# A minibinder against Chlorobium limicola ribonuclease H

A tryptophan on one of the target's helices marks this site on ribonuclease H from Chlorobium limicola, an enzyme that cleaves the RNA strand of RNA–DNA hybrids. Around it lie a second tryptophan, a tyrosine, and several lysines and asparagines. All structures and changes in binding described here are computed predictions, not experimental observations.

Target sequence: MKKRVTIYTDGACSGNPGRGGWGALMMYGTVNRELSGYEPATTNNRMELTAAIEGLDALKEPCVVDLYSDSAYLVNALNQGWLKRWTTNNWTTSAKKSVENIDLWKKILKLVTLHQVTFHKVKGHSDNPFNNRCDELARQAIKNNS

Starting minibinder, 76 residues: MSEEEQAVIEKFLASLVKPLTPEEEARLIGELKRHGFTLTYEDIAEMYEQAVESGKKRYTDAEFTALARRIAEALR

Folding the sequences together gives this model.
Amino acid sequence: MKKRVTIYTDGACSGNPGRGGWGALMMYGTVNRELSGYEPATTNNRMELTAAIEGLDALKEPCVVDLYSDSAYLVNALNQGWLKRWTTNNWTTSAKKSVENIDLWKKILKLVTLHQVTFHKVKGHSDNPFNNRCDELARQAIKNNS
Amino acid sequence: MSEEEQAVIEKFLASLVKPLTPEEEARLIGELKRHGFTLTYEDIAEMYEQAVESGKKRYTDAEFTALARRIAEALR
Repeated sequence: MKKRVTIYTDGACSGNPGRGGWGALMMYGTVNRELSGYEPATTNNRMELTAAIEGLDALKEPCVVDLYSDSAYLVNALNQGWLKRWTTNNWTTSAKKSVENIDLWKKILKLVTLHQVTFHKVKGHSDNPFNNRCDELARQAIKNNS
Repeated sequence: MSEEEQAVIEKFLASLVKPLTPEEEARLIGELKRHGFTLTYEDIAEMYEQAVESGKKRYTDAEFTALARRIAEALR
């Protein structure tokens, strides 16, 4: 049976583009693991995707994952079928423009093929302490590298 | 998509930077209808998320969802 892991993620950026950070909180049973990182020239959306990628990448084996993010950008792409459609239409939006951040979306595609991932939307500016912790990790990563 | 149609879509996306008044919304819907657009909710959501960086959004998720559903219904 695959292990069941809960992952909270958040990204932050001090400009667009600008200095960015990301945070992830991984929970399995009573064990928690925090991850974070920094990027010197990035965007908020790239950091949101990066947080999810790094959280999933840290898993040592195929898992069943509940992944929580406040990013409609990330969550809708998975839950409304945009990512699947992009793989069949040469990465083109309904506005007939090239999809942004294809490099990161391709990484997500590999990871959701390997793991069984359900993406959950967290309401922005909520009282969720796990999402708030990820936001803190992301902002601290920026601060530590500024 | 023709150059004229592309320009209409670009103008539509640019108008979503800030909340629309009811009059602005009606004019936007009318322009889309005049050019024969039949955008679904999913089309509008995808285009918005790809065009408007998260840090620049002026709608809550709920406000945008309500707007996108109204536009999609009007274009059916």

That tryptophan is the target's Trp82, and the binder's third helix lies across it and its neighbors Tyr73 and Trp86. The binder's first helix meets the target loop from Ala95 to Lys97, the loop after its third helix reaches the target's Asn44 and Asn45, and its fourth helix faces the target's Lys121.

Each mutant carries one substitution in the binder and is compared with the incumbent, the best design up to that point.

## The Ala95 loop and the aromatic patch

Changing Ile9 to Arg decreases predicted affinity. Ile9, in the first helix, rests against the target's Ala95. Arginine keeps that contact and adds a hydrogen bond to the backbone of target Ser94, while binder Leu13 also meets Ala95. However, binder Glu49 loses its hydrogen bond to the backbone of target Tyr73, which may outweigh the local gains.

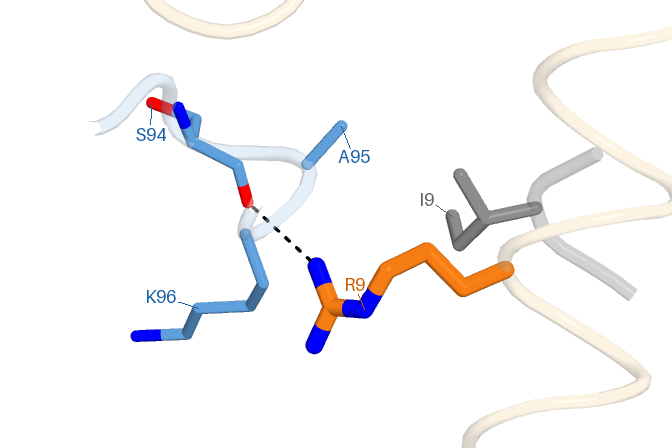
Ile9 to Arg, with the old side chain in gray, the new one in orange, and target Ser94, Ala95 and Lys96 in blue. Throughout, dashed lines are the polar contacts of just the one model drawn; the discussion ignores those that don't recur across predictions.

Glu42 to Val leaves predicted affinity essentially unchanged. Either side chain at this third-helix position only grazes the target's Gln80 and Trp82. Binder Ala45 loses its contact with Trp82 at no apparent net cost, and the starting design remains the incumbent.

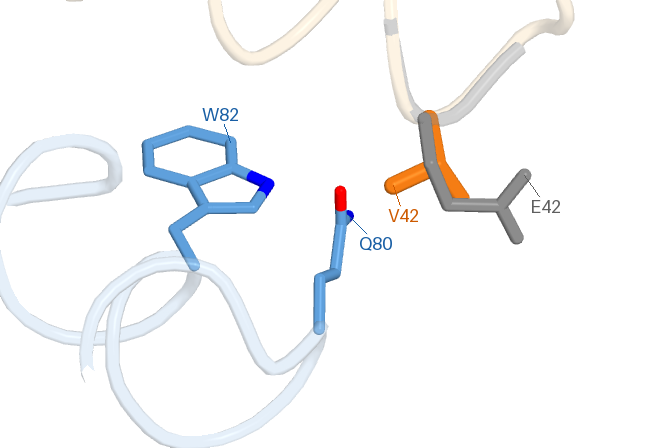
Glu42 to Val, beside target Gln80 and Trp82.

Glu49 to Arg is predicted to destabilize the complex severely. From the third helix, Glu49 lies against the target's Ala72, Tyr73 and Trp82 and hydrogen-bonds to the Tyr73 backbone. The mutant has no reliable modelled placement, plausibly because arginine is longer, oppositely charged and unable to accept that bond.

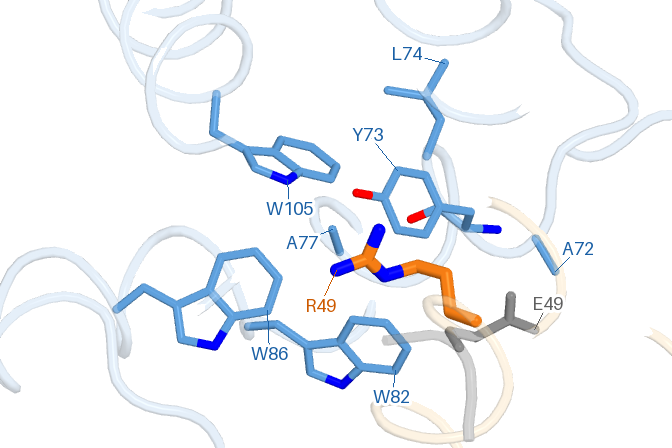
Glu49 to Arg, laid onto the incumbent's pose near target Ala72, Tyr73, Trp82 and Trp86.

## The asparagine cluster and the Ser94 region

With Glu53 to Gln, predicted affinity falls sharply. Glu53, in the loop after the third helix, hydrogen-bonds to the backbone of target Asn44 and Asn45 and to the Asn45 side chain. Glutamine exchanges these for a bond to target Asn16, and binder Glu49, Gln50 and Ser54 also lose contacts. Since the shape hardly changes, the negative charge probably matters: backbone amides at the start of a helix suit a carboxylate.

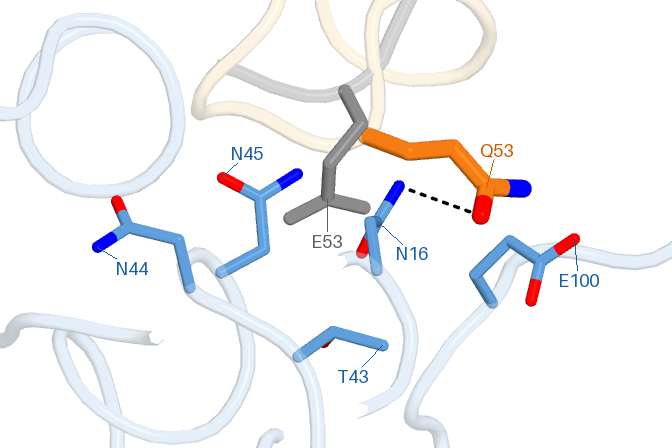
Glu53 to Gln, with target Asn16, Thr43, Asn44 and Asn45.

Glu46 to Thr is expected to hurt binding greatly. This third-helix glutamate nestles against the target's Trp82, Trp86 and Thr93, forms a salt bridge with Arg85, and hydrogen-bonds to Trp86 and to both the side chain and backbone of Ser94. The mutant cannot be placed with confidence. Short, neutral threonine presumably lacks the reach and charge to sustain that network.

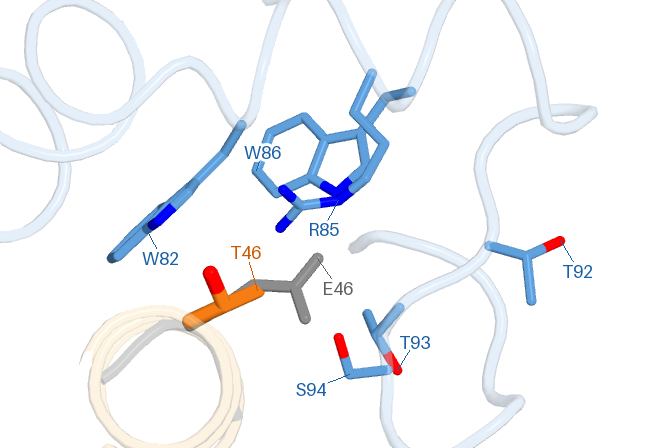
Glu46 to Thr, overlaid on the incumbent's pose among target Trp82, Arg85, Trp86 and Ser94.

Predicted affinity decreases with Gln6 to Asp. In the first helix, Gln6 brushes the target's Ala95, Lys96 and Lys97, whereas aspartate makes no lasting contact, although binder Leu13 now meets Ala95. These small changes do not clearly explain the result, but an acid near lysines is evidently no automatic gain.

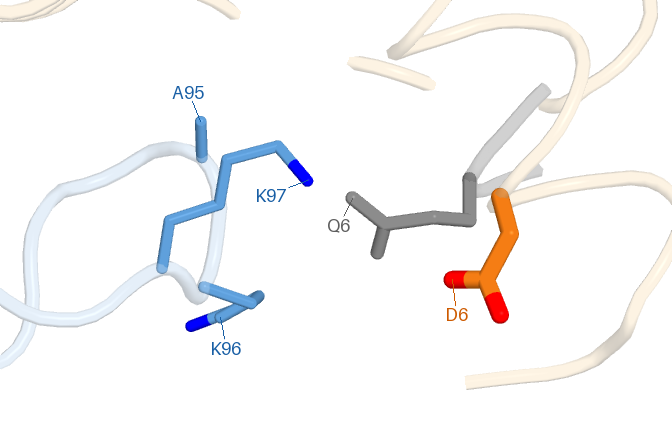
Gln6 to Asp, near target Ala95, Lys96 and Lys97.

## From the aromatic patch to Asn45

Glu49 to Lys brings a large decrease in predicted affinity. No dependable bound arrangement emerges to compare with glutamate's fit against target Ala72, Tyr73 and Trp82. Like arginine, lysine puts a positively charged donor where the target's backbone appears to want an acceptor.

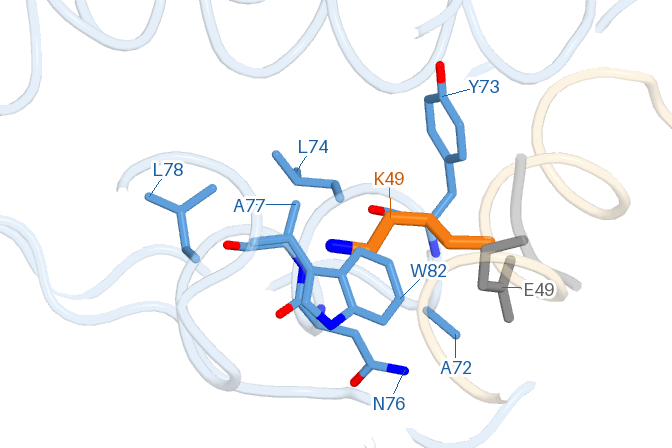
Glu49 to Lys, set on the incumbent's pose beside target Ala72, Tyr73 and Trp82.

Glu49 to Met is predicted to destabilize the complex, though less than the basic residues do. Methionine preserves the packing with target Ala72, Tyr73 and Trp82 but lacks the backbone hydrogen bond. The binder's nearby loop also loosens: Glu53 loses its bond to target Asn44, Ser54 its bond to target Asn45, and Lys56 its contact with target Asn16. Packing seems to do only part of glutamate's job.

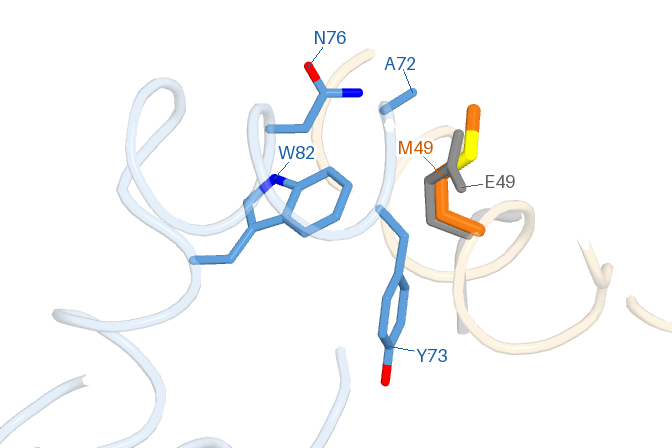
Glu49 to Met, with target Ala72, Tyr73, Asn76 and Trp82.

Predicted affinity falls steeply for Gln50 to Glu. Gln50, in the third helix, sits against the target's Trp86 and Thr93 and hydrogen-bonds to the backbone of its Glu100. The mutant's position on the target is uncertain. If the glutamine amide donates to a backbone carbonyl, as seems likely, glutamate would remove that bond and leave a charge without a partner.

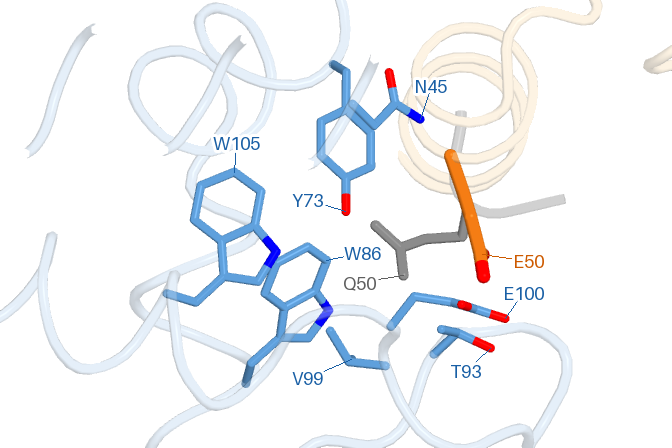
Gln50 to Glu, laid onto the incumbent's pose near target Trp86, Thr93, Val99 and Glu100.

Glu53 to Phe is expected to hurt badly, and yields no well-defined complex. A phenyl ring cannot replace glutamate's hydrogen bonds to target Asn44 and Asn45, and it is probably too bulky for this polar spot.

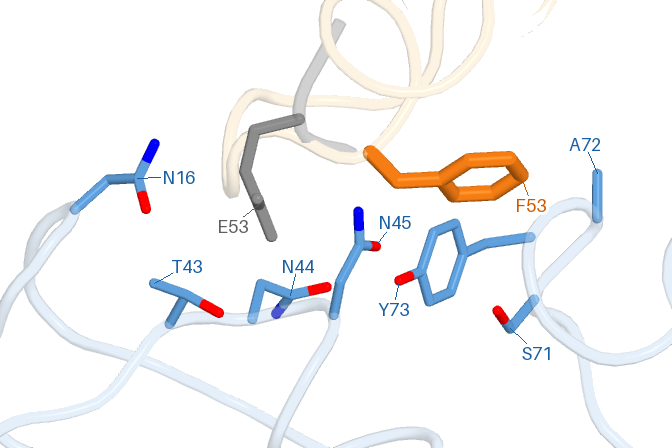
Glu53 to Phe, overlaid on the incumbent's pose by target Asn16, Asn44 and Asn45.

## The flanks at Lys121, Lys123 and Gln80

With Ala62 to Glu, predicted affinity rises. Ala62, in the fourth helix, has no persistent contact with the target, while glutamate comes just within reach of the target's Lys123. No salt bridge is modelled, so a looser electrostatic attraction is a possible explanation. This mutant becomes the incumbent.

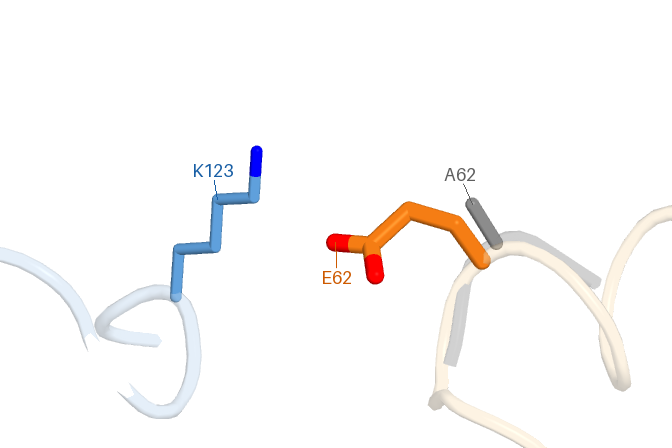
Ala62 to Glu, near target Lys123.

Glu42 to Val, now made alongside Glu62, increases predicted affinity. Valine skims the target's Gln80 and Trp82, as glutamate does, and also its Arg85, while binder Ala45 again leaves Trp82. The contacts do not explain why a previously neutral substitution is favored in this background. The new incumbent carries both Val42 and Glu62.

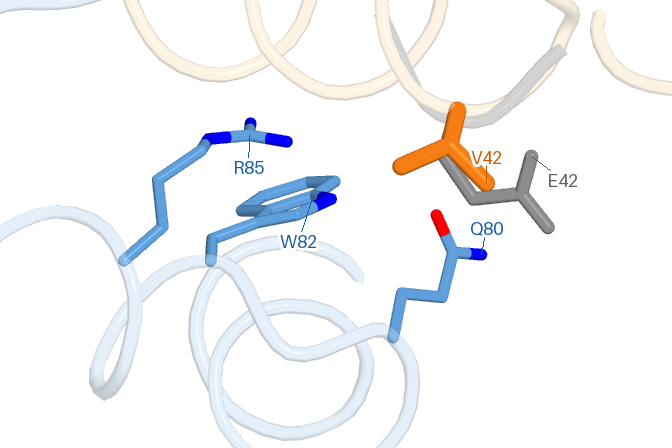
Glu42 to Val, beside target Gln80, Trp82 and Arg85.

Asp61 to Val is predicted to destabilize the complex strongly. Asp61 ties the fourth helix to the target's Lys121 through a salt bridge, which valine cannot form. The mutant has no trustworthy bound position, suggesting that this charge pair helps to orient the binder.

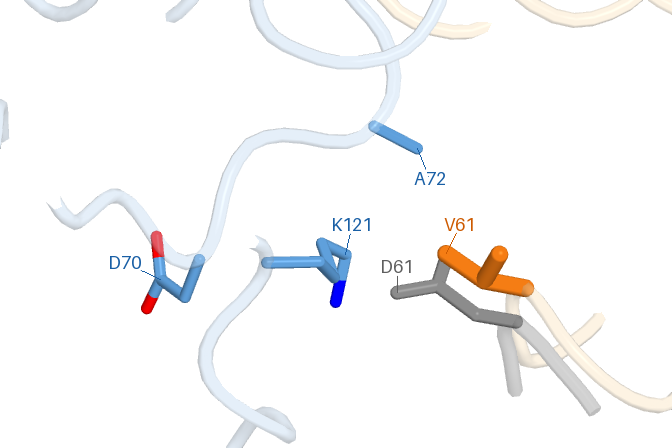
Asp61 to Val, set on the incumbent's pose with target Asp70, Ala72 and Lys121.

## The polar contacts at Asn45, Tyr73 and Lys121

Glu53 to Asp is predicted to stabilize the complex. In the incumbent, Glu53 touches the target's Asn16 and hydrogen-bonds to its Thr43 and Asn45 side chains and to the backbone of Asn44 and Asn45. Aspartate retains just the backbone bonds and fits against Asn44 and Asn45, while the backbone of binder Ser54 gains a bond to Asn45. The shorter acid may draw the loop closer while preserving the charge. Asp53 joins Val42 and Glu62 in the incumbent.

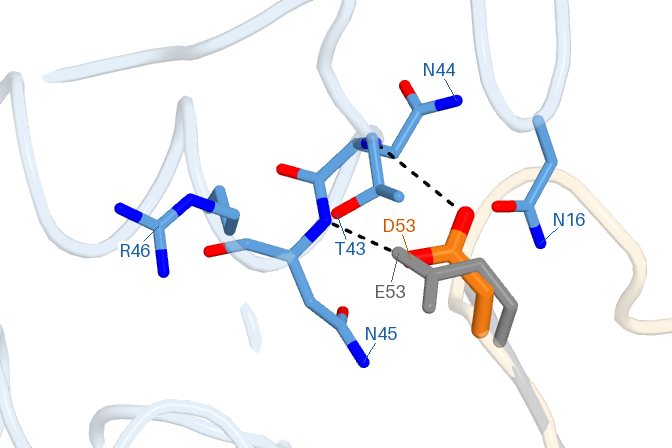
Glu53 to Asp, with target Asn16, Thr43, Asn44 and Asn45.

For Glu49 to Tyr, predicted affinity falls. Tyrosine still lies against target Ala72, Tyr73 and Trp82, and hydrogen bonds appear between its backbone and target Asn45 and between binder Tyr41 and target Gln80. These apparently fail to make up for losing the carboxylate and its bond to the Tyr73 backbone. As with methionine, the retained packing may limit the damage.

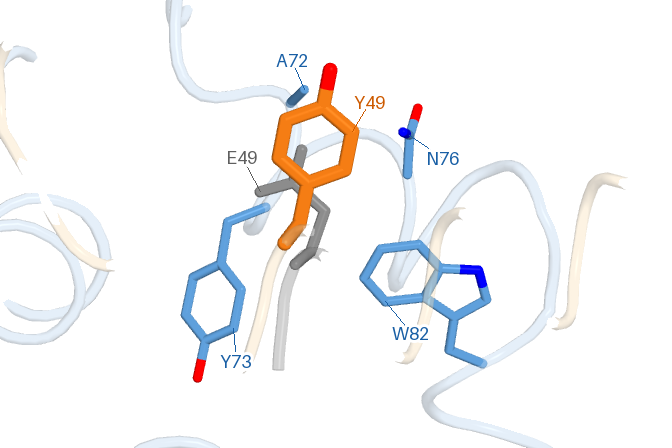
Glu49 to Tyr, among target Ala72, Tyr73, Asn76 and Trp82.

Asp61 to Lys causes a steep fall in predicted affinity. A positive side chain replaces the salt-bridge partner of target Lys121, and the binder can no longer be placed reliably. Repulsion may contribute, but the valine result suggests that losing the acid is enough.

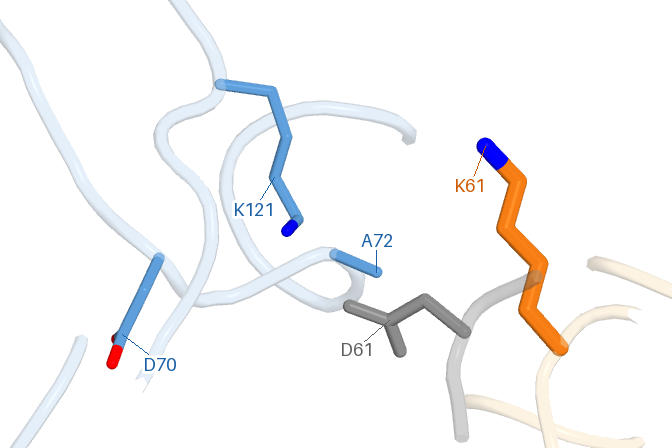
Asp61 to Lys, near target Asp70, Ala72 and Lys121.

Changing Asp53 to Tyr greatly decreases predicted affinity. The compact carboxylate that bonds to the backbone of target Asn44 and Asn45 is gone, and the modelled complex is ill defined. Tyrosine resembles phenylalanine here, its hydroxyl seemingly no substitute for an acid.

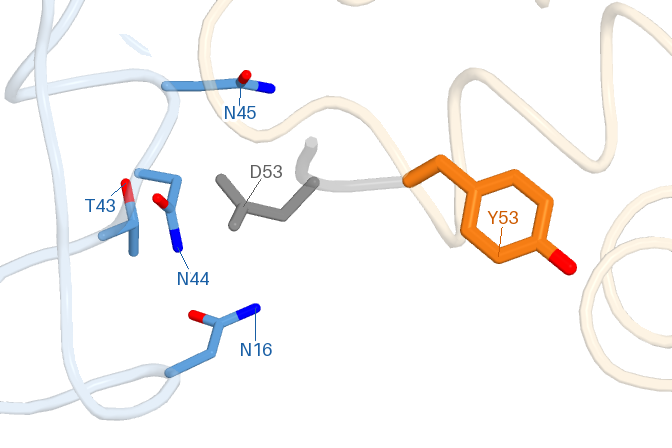
Asp53 to Tyr, laid onto the incumbent's pose by target Asn16, Thr43, Asn44 and Asn45.

Glu49 to Ser is expected to hurt binding severely, with no convincing placement for the mutant. Serine can form hydrogen bonds, but it is probably too short either to reach the backbone of target Tyr73 or to fill the space against Ala72 and Trp82. The incumbent stands.

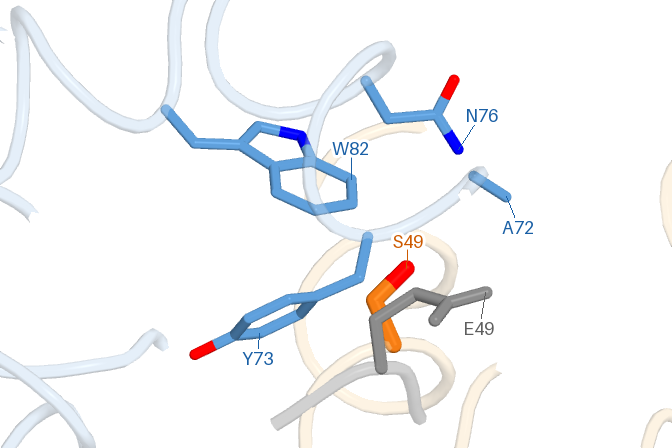
Glu49 to Ser, with target Ala72, Tyr73, Asn76 and Trp82.

## The interface as a whole

The best design in the series combines Glu42 to Val, Glu53 to Asp and Ala62 to Glu. Its predicted affinity is far higher than that of the starting design, and its interface is modelled with confidence.

Final sequence: MSEEEQAVIEKFLASLVKPLTPEEEARLIGELKRHGFTLTYVDIAEMYEQAVDSGKKRYTDEEFTALARRIAEALR

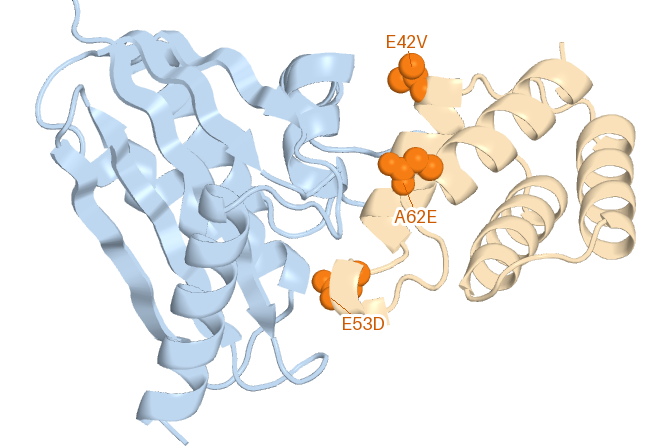
The final complex, with the target in pale blue, the binder in pale orange, and side chains that differ from the start as orange spheres.

The predictions favor precisely placed polar side chains, mostly acids, even over the target's aromatic patch. Binder position 46 suits a glutamate that spans the target's Arg85, Trp86 and Ser94. Position 49 suits a glutamate that both covers target Trp82 and bonds to the Tyr73 backbone, and position 50 prefers a neutral amide to an acid opposite the backbone of target Glu100. Position 53 calls for a carboxylate at target Asn44 and Asn45, with aspartate ahead of glutamate, and position 61 for an aspartate paired with target Lys121.

At the margins, the predictions favor glutamate at binder position 62 and, with that in place, valine at 42. They also prefer Gln6 to aspartate and Ile9 to arginine. The changes to avoid are basic or very short side chains at 49, threonine at 46, an acid at 50, an amide or aromatic ring at 53, and loss of the acid at 61. New contacts elsewhere are not expected to compensate for giving up the hydrogen bonds that binder positions 49 and 53 make to the target's backbone.